Designing an antibody against a family 25 carbohydrate-binding module

A surface that mixes aromatic rings with asparagines and serines poses two chemical problems at once. The rings offer area for nonpolar packing, while the polar groups need well-placed hydrogen-bond partners to replace the water they lose. The site here was such a surface, on a carbohydrate binding module family 25 domain-containing protein from Bacillota, and the binder was an antibody Fv. All structures and binding effects were computed, not measured, and may be mistaken.

Target sequence: MIQGWSDTPKGVEVRPAGFNEVNIIYNGLLAKSGADQVYLHCGFGDPKNWQNVNTIKMERTQRGWESTLRMQNGMMSFCFKDSANNWDNNNGYNWTVRA

Starting Fv: VH: EVQLVQSGAEVKKPGSSVKVSCKASGYTFTRYGHSWVRQAPGQGLEWMGEIVHFIDDEYYAQKFQGRVTITADESTSTAYMELSSLRSEDTAVYYCARGSLVKGGFPYWGQGTLVTVSS VL: NFMLTQPHSVSESPGKTVTISCTRSSGSISSSSVQWYQQRPGSAPTTVIYRNSNRPSGVPDRFSGSIDSSSNSASLTISGLKTEDEADYYCQSYDDSVDEYVFGGGTKLTVL

The two are predicted to dock like this:
């Protein structure tokens, strides 16, 4: 069971999106700076040793940049990048979601 | 103020390796990626690769894949670039450069390190 | 895997205007932002334009950048040329299909 949360100052929101899925909504530094495309960069397991790393092209919607993805067991860590290789990484800490 | 200070010039023989250091100060080292860019005498800028600390990964230009290794020591805020199997055409000034959060490209550069490869 | 092509050299008189082009060989120039760097002999490059048209603090407003989708190019324009503008200029973009930064070949600006 996934609990939603938001980091409103940094423009990150996590919503439950059905069984074992999350919806990530992004309106942070890259979006505010006019990025043409935002990507979700995520991995699972130990936040200090990511597994099953993936970079997902996010969709531009009325709520911001969005992706819906299936959670694996345990923890997902993530940050964002744009098409110019700028990164929004929560001051280097990244963000996490526990399944 | 942001500073990137590189190690001194080196003279190397063909077939050997060189490792250049880049010590960062004035910012949180692990928040940014660090790139290496070289410039042969009278030639243009050529991106070699980067280390992205906060995802623990490295990216390399295809041209240098297999010969370049980029590393970092977080405790000393120092990035390293090692280039192996040196040839005369590797004679260049090697720059480290810090990535950006929102501006793109490289807002800060080291002073450059001349590596001369000669017999 | 795209290239950025710049003229090898340009020259113009003090007080005049010069434009340096940066043409992308494949894919759209608009797919990633373009940065411009100035490099004087013996020195590291410094940014004069970021994200196509923005000036860093301390860069004079006579430097401007633009994008032209129809020619698939970026341009650096320097008006009111001064002798201190004599330098090499590089454009730079990013290829997200192969995760590589791409520099143009560089342009030597001579102010006569």
């Amino acid at each position: 069971m996934i609990q939603g949360w938001s980091d409103t100052p940094k423009g990150v929101e996590v919503r439950p999106a059905g069984f074992n899925e999350v919806n990530i909504i992004y309106n942070g530094l890259l979006a505010k700076s006019g990025a043409d495309q935002v990507y979700l960069h995520c991995g699972f397991g130990d936040p200090k040793n990511w597994q099953n790393v993936n970079t997902i092209k996010m969709e531009r919607t009325q709520r911001g940049w969005e992706s819906t993805l299936r959670m694996q067991n345990g923890m997902m860590s993530f940050c964002f990048k744009d098409s110019a290789n700028n990164w929004d990484n929560n001051n280097g800490y990244n963000w996490t979601v526990r399944a | 103020e942001v500073q990137l200070v590189q190690s001194g010039a080196e003279v190397k023989k063909p077939g050997s390796s060189v490792k250049v250091s880049c010590k960062a100060s004035g910012y949180t080292f692990t928040r940014y990626g660090h790139s290496w860019v070289r410039q042969a005498p009278g030639q243009g800028l050529e991106w070699m690769g980067e280390i992205v600390h906060f995802i623990d990964d490295e990216y390399y230009a295809q041209k240098f894949q297999g010969r370049v290794t980029i590393t970092a020591d977080e405790s000393t805020s120092t990035a390293y670039m090692e280039l192996s199997s040196l040839r005369s055409e590797d004679t260049a000034v090697y720059y480290c450069a810090r990535g950006s959060l929102v501006k793109g490209g490289f807002p800060y550069w080291g002073q450059g390190t001349l590596v001369t490869v000669s017999s | 895997n795209f290239m950025l092509t710049q003229p090898h050299s340009v020259s113009e008189s003090p007080g005049k205007t010069v434009t340096i082009s940066c043409t992308r060989s494949s894919g759209s120039i608009s797919s990633s932002s373009v940065q411009w760097y100035q490099q004087r002999p013996g020195s590291a490059p410094t940014t004069v334009i970021y994200r196509n048209s923005n000036r860093p603090s301390g860069v004079p407003d006579r430097f401007s950048g633009s994008i032209d989708s129809s020619s698939n190019s970026a341009s650096l324009t320097i008006s009111g040329l001064k002798t201190e503008d004599e330098a090499d200029y590089y454009c730079q973009s990013y290829d997200d299909s192969v995760d590589e930064y791409v520099f143009g070949g560089g342009t030597k600006l001579t102010v006569l």

Antibody residues are marked HC (heavy chain) or LC (light chain), and unmarked residues belong to the target. Numbering is sequential along each chain. Each mutant was made from and compared with the reference, the best design at that point, beginning with the starting Fv.

The predicted effect of HC I55L/S100T on binding was strongly unfavorable. HC I55, in CDR-H2, had packed against H41, W50 and W87, while HC S100, in CDR-H3, grazed N86 and W87. The mutant could not be placed reliably on the target. Both mutations were conservative, so side-chain shape near W87 may have mattered.

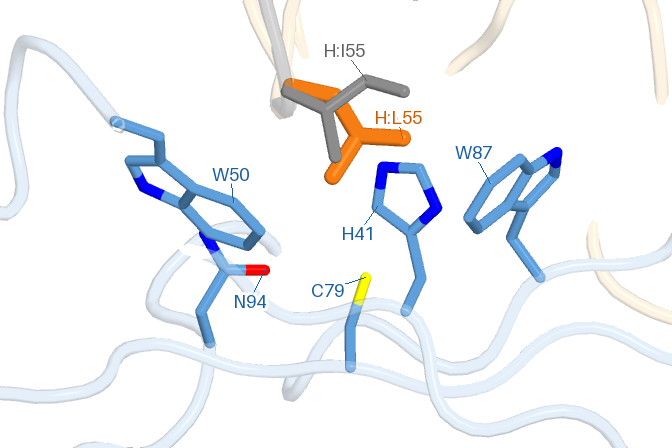
HC I55L, with the old side chain in gray, the new in orange, and target H41, W50, C79, W87 and N94 in blue. Throughout, dashed lines are the polar contacts of just the one model drawn; the text counts only contacts that most of the models share.

The thing to know about HC F54M with LC D96I/Y101T is that it greatly weakened the modelled interaction. HC F54 had lain against W87 and N89 and made a backbone hydrogen bond to N94; methionine kept only the N89 packing. In CDR-L3, LC I96 exchanged a hydrogen bond to Y39 for packing on Y39 and K81, and LC T101 lost the tyrosine's hold on N85. Removing two aromatic rings was a plausible cause.

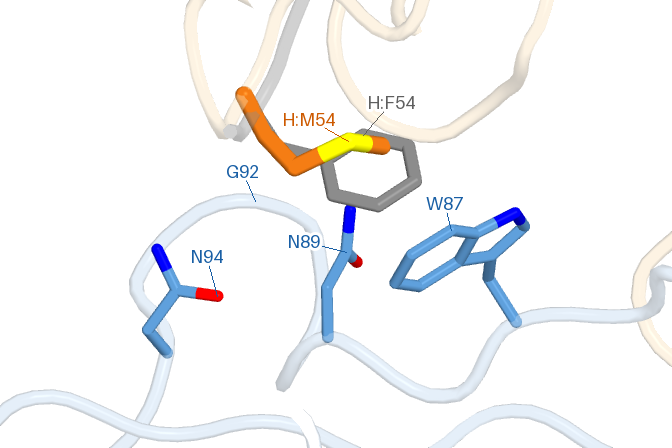
HC F54M beside target W87, N89, G92 and N94.

Mutant HC R31L/V52F with LC R51Y, assessed against the target, showed a large loss in predicted affinity. HC R31 had hydrogen-bonded to N89 and N91, HC V52 had rested on W87, and LC R51 had bonded to the S33 backbone. No dependable complex emerged, so the loss of the arginines could not be separated from possible crowding at W87.

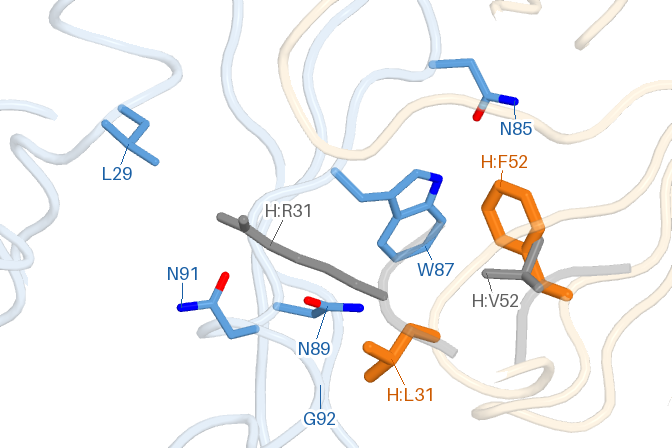
HC R31L/V52F with target L29, N85, W87, N89, N91 and G92.

For HC G104Y with LC S30Y/S33I, the computed effect on binding was unfavorable. HC Y104 reached D82, A84 and N86 but gave up the glycine's backbone hydrogen bond to N86. LC I33 packed against A84, while LC Y30 found no lasting partner. Hydrogen bonds from HC R31 to N91 and LC S31 to S83 also disappeared, suggesting that the added bulk disturbed the wider fit.

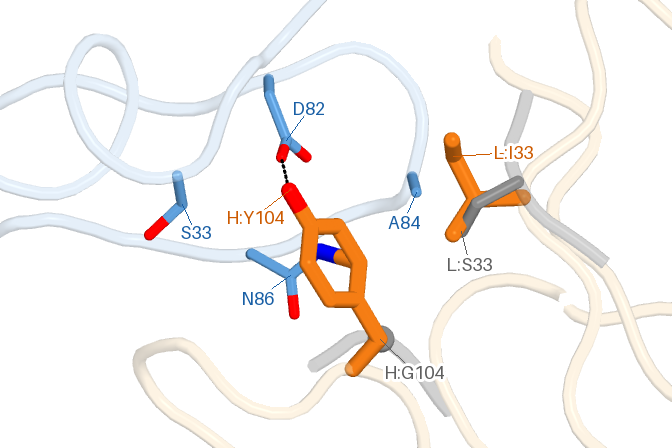
HC G104Y and LC S33I with target S33, D82, A84 and N86.

The main point about HC D57E with LC S33T/D99L is that it strengthened the predicted interaction. HC D57 had made no steady contact, whereas glutamate, one methylene longer, hydrogen-bonded to H41. LC T33 packed on A84, which serine had only brushed. These gains apparently outweighed the loss of the salt bridge between LC D99 and K81. All three mutations were carried into the new reference.

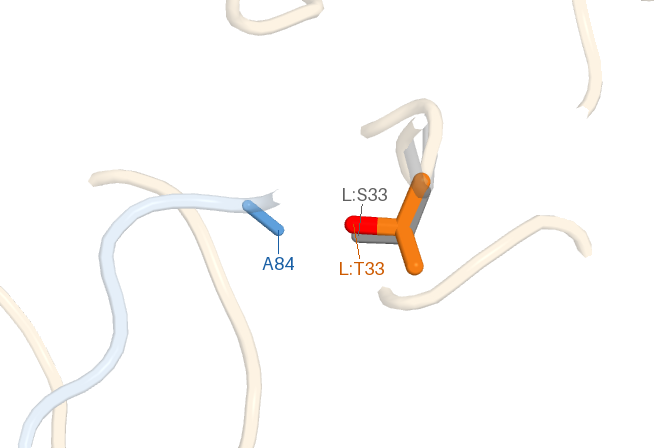
LC S33T next to target A84.

Mutant HC E50S/S100Y with LC S32R showed a steep fall in computed affinity. Each original side chain had made a hydrogen bond: HC E50 to N85, HC S100 to N86, and LC S32 to the S83 backbone. The mutant's binding position was uncertain, but a shorter reach to N85 and two bulky replacements may have suited this polar stretch poorly.

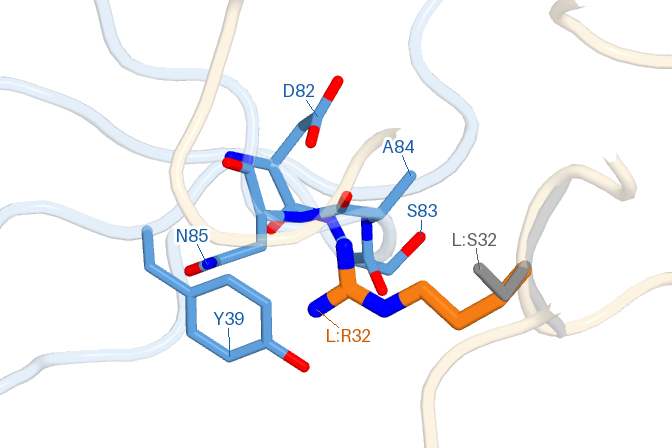
LC S32R, overlaid on the reference pose, with target Y39, D82, S83, A84 and N85.

The modelled effect of HC T30S/F54L with LC Y94R on binding was highly unfavorable. HC T30 had no regular partner, but HC F54 had covered W87, N89 and G92, and LC Y94 had packed on A84 and N85 and hydrogen-bonded to the latter. With no reliable pose to inspect, the loss of these rings remained only a likely explanation.

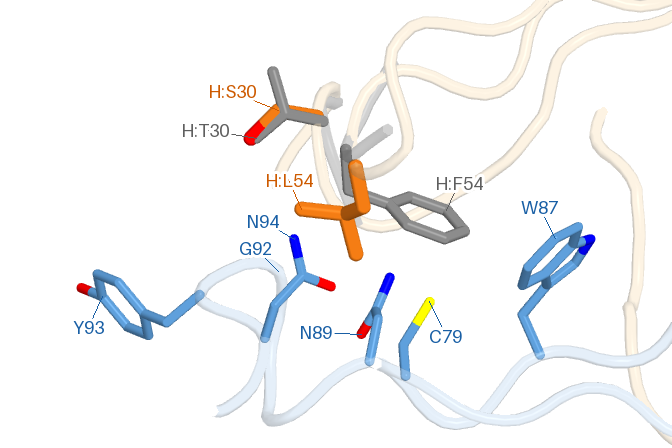
HC T30S/F54L, overlaid on the reference pose, with target W87, N89, G92, Y93 and N94.

The thing to know about HC T30Y/G104A with LC Y94L is that it sharply weakened predicted binding. HC Y30 only skimmed G92, and HC A104 preserved the backbone bond to N86. LC L94 packed on S83 in place of the tyrosine's A84 and N85. LC R51 traded its S33 bond for a salt bridge with D82, and LC S31 and LC T33 lost contacts, which pointed to a less suitable seating of the light chain.

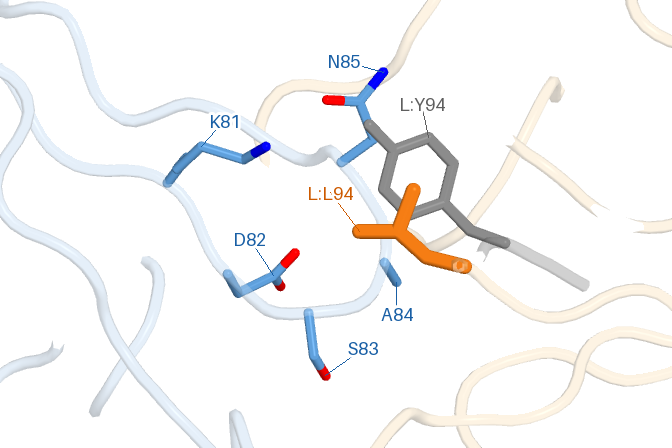
LC Y94L with target K81, D82, S83, A84 and N85.

Mutant HC D56N/G99N, assessed against the target, gained predicted affinity and became the reference. Neither original residue had contacted the target consistently. HC N56 lightly touched K48 and N49, and HC N99 brushed N85. Such faint contacts did not explain the gain, although replacing a glycine may have steadied CDR-H3.

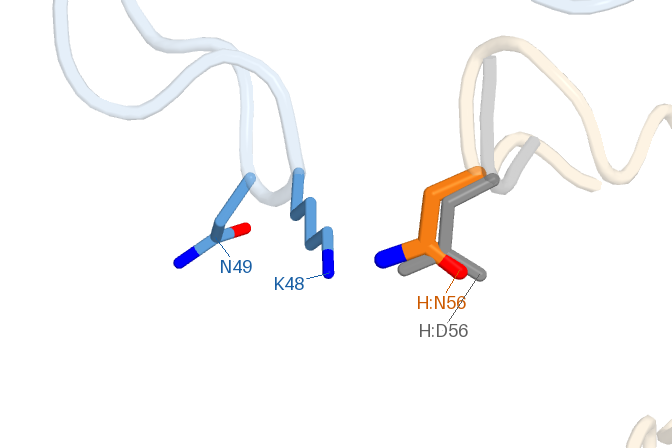
HC D56N near target K48 and N49.

The computed effect of HC H53L on binding was favorable, and it too was carried forward. As a lone mutation it could take the credit, yet neither histidine nor leucine made steady contact with the target. Leucine might have helped indirectly by positioning its CDR-H2 neighbors, HC F54 and HC I55.

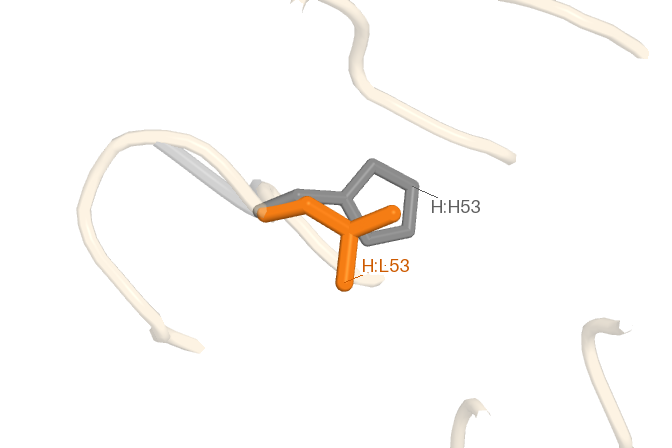
HC H53L, with no target residue near enough to be drawn.

The main point about HC R31N/E57L is that it left the modelled interaction much weaker. In CDR-H1, HC N31 kept the hydrogen bonds to N89 and N91 and the contact with G92, but lost the arginine's packing on N91. HC L57 could not hydrogen-bond to H41 through its side chain and merely grazed H41 and V53. Either loss could have contributed.

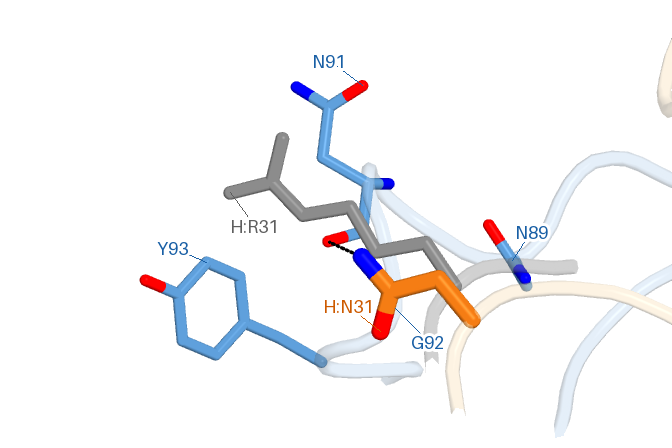
HC R31N with target N89, N91, G92 and Y93.

Mutant HC F54D with LC R51Y showed a large drop in expected affinity. A small charged group replaced the ring that had covered W87, N89 and G92, and tyrosine replaced the arginine bonded to the S33 backbone. Burying a carboxylate against tryptophan would probably be costly, though there was no trustworthy pose in which to check this.

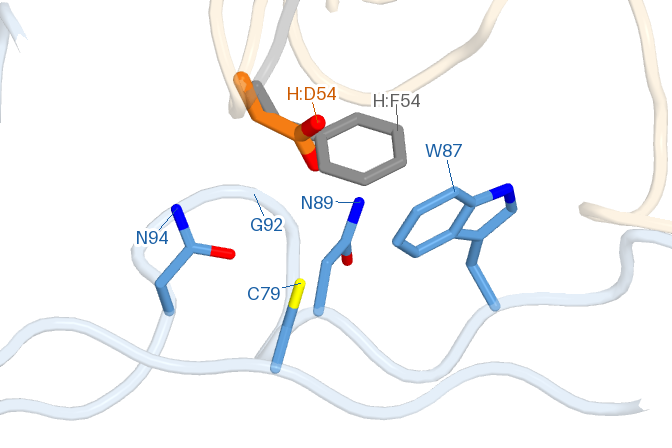
HC F54D, overlaid on the reference pose, with target C79, W87, N89, G92 and N94.

For HC V102L with LC S32N, the predicted effect on binding was essentially null, and the reference was retained. Leucine packed on L29 as valine had. LC N32 turned a glancing contact into a hydrogen bond with the S83 backbone, and HC K103 gained a backbone bond to N86. The new bonds may only have repaid the cost of displacing water.

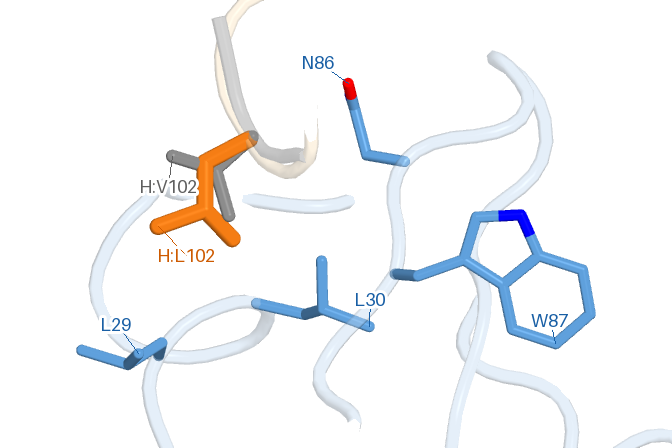
HC V102L with target L29, L30, N86 and W87.

The thing to know about HC E50Y/L101N with LC T33W is that it greatly weakened the computed interaction. HC Y50 still hydrogen-bonded to N85, HC N101 kept the backbone-to-backbone bond with W87, and LC W33 packed on A84, which threonine touched only lightly in this reference. The contacts did not account for the loss; strain from fitting two large rings was one possibility.

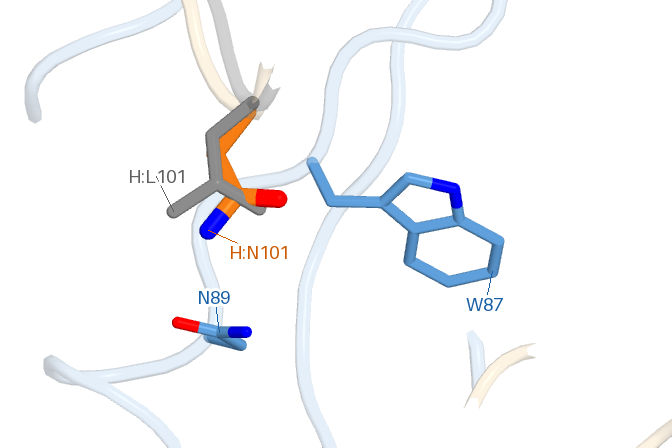
HC L101N beside target W87 and N89.

Mutant HC I55L/L101I/V102L, assessed against the target, lost predicted affinity. HC L55 still met H41, W50 and W87, HC I101 retained the W87 backbone bond, and HC L102 added L30 to its L29 contact, so no missing contact explained the result. HC I55L had now appeared in two weaker mutants, hinting that isoleucine's branching fitted better, although it was never tested alone.

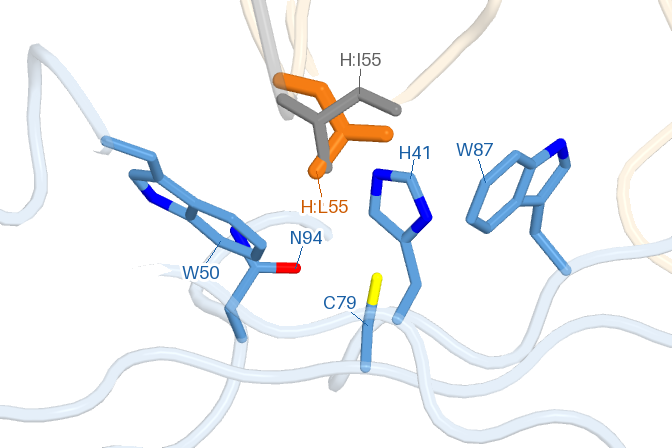
HC I55L among target H41, W50, C79, W87 and N94.

The best design overall carried HC H53L/D56N/D57E/G99N and LC S33T/D99L. It ranked far above the start in predicted binding, and its interface was modelled with confidence.

Final Fv: VH: EVQLVQSGAEVKKPGSSVKVSCKASGYTFTRYGHSWVRQAPGQGLEWMGEIVLFINEEYYAQKFQGRVTITADESTSTAYMELSSLRSEDTAVYYCARNSLVKGGFPYWGQGTLVTVSS VL: NFMLTQPHSVSESPGKTVTISCTRSSGSISSSTVQWYQQRPGSAPTTVIYRNSNRPSGVPDRFSGSIDSSSNSASLTISGLKTEDEADYYCQSYDDSVLEYVFGGGTKLTVL

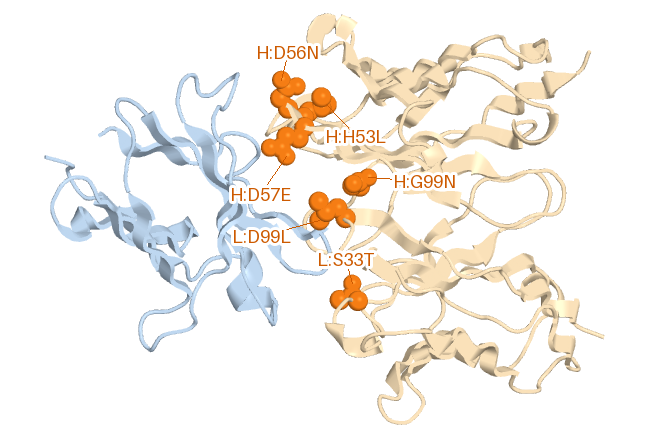
The whole final complex, with the target in pale blue, the antibody in pale orange and side chains that differ from the start as orange spheres.

The predictions favored a nonpolar CDR-H2 patch over the target's rings, with phenylalanine at HC 54 against W87, N89 and G92, and isoleucine at HC 55 against H41, W50 and W87. Around it they favored long polar side chains, with HC E57 reaching H41 and HC R31 lying along N91. A second cluster surrounded N85 with HC E50, LC Y94 and LC Y101, while CDR-H3 supplied backbone bonds from HC L101 to W87 and HC G104 to N86. Most of these preferences were inferred from combined mutations, and only the benefit of leucine at HC 53 was isolated.

Asparagines at HC 56 and HC 99 were favored as a pair, HC 102 appeared to accept valine or leucine against L29, and the K81 salt bridge was dispensable in the combination tried. The predictions argued against removing the interface aromatics or the arginines at HC 31 and LC 51. They also favored keeping small side chains at HC 100, HC 104, LC 32 and LC 33, facing S83 through N86, where every mutant carrying an aromatic or arginine replacement fared worse.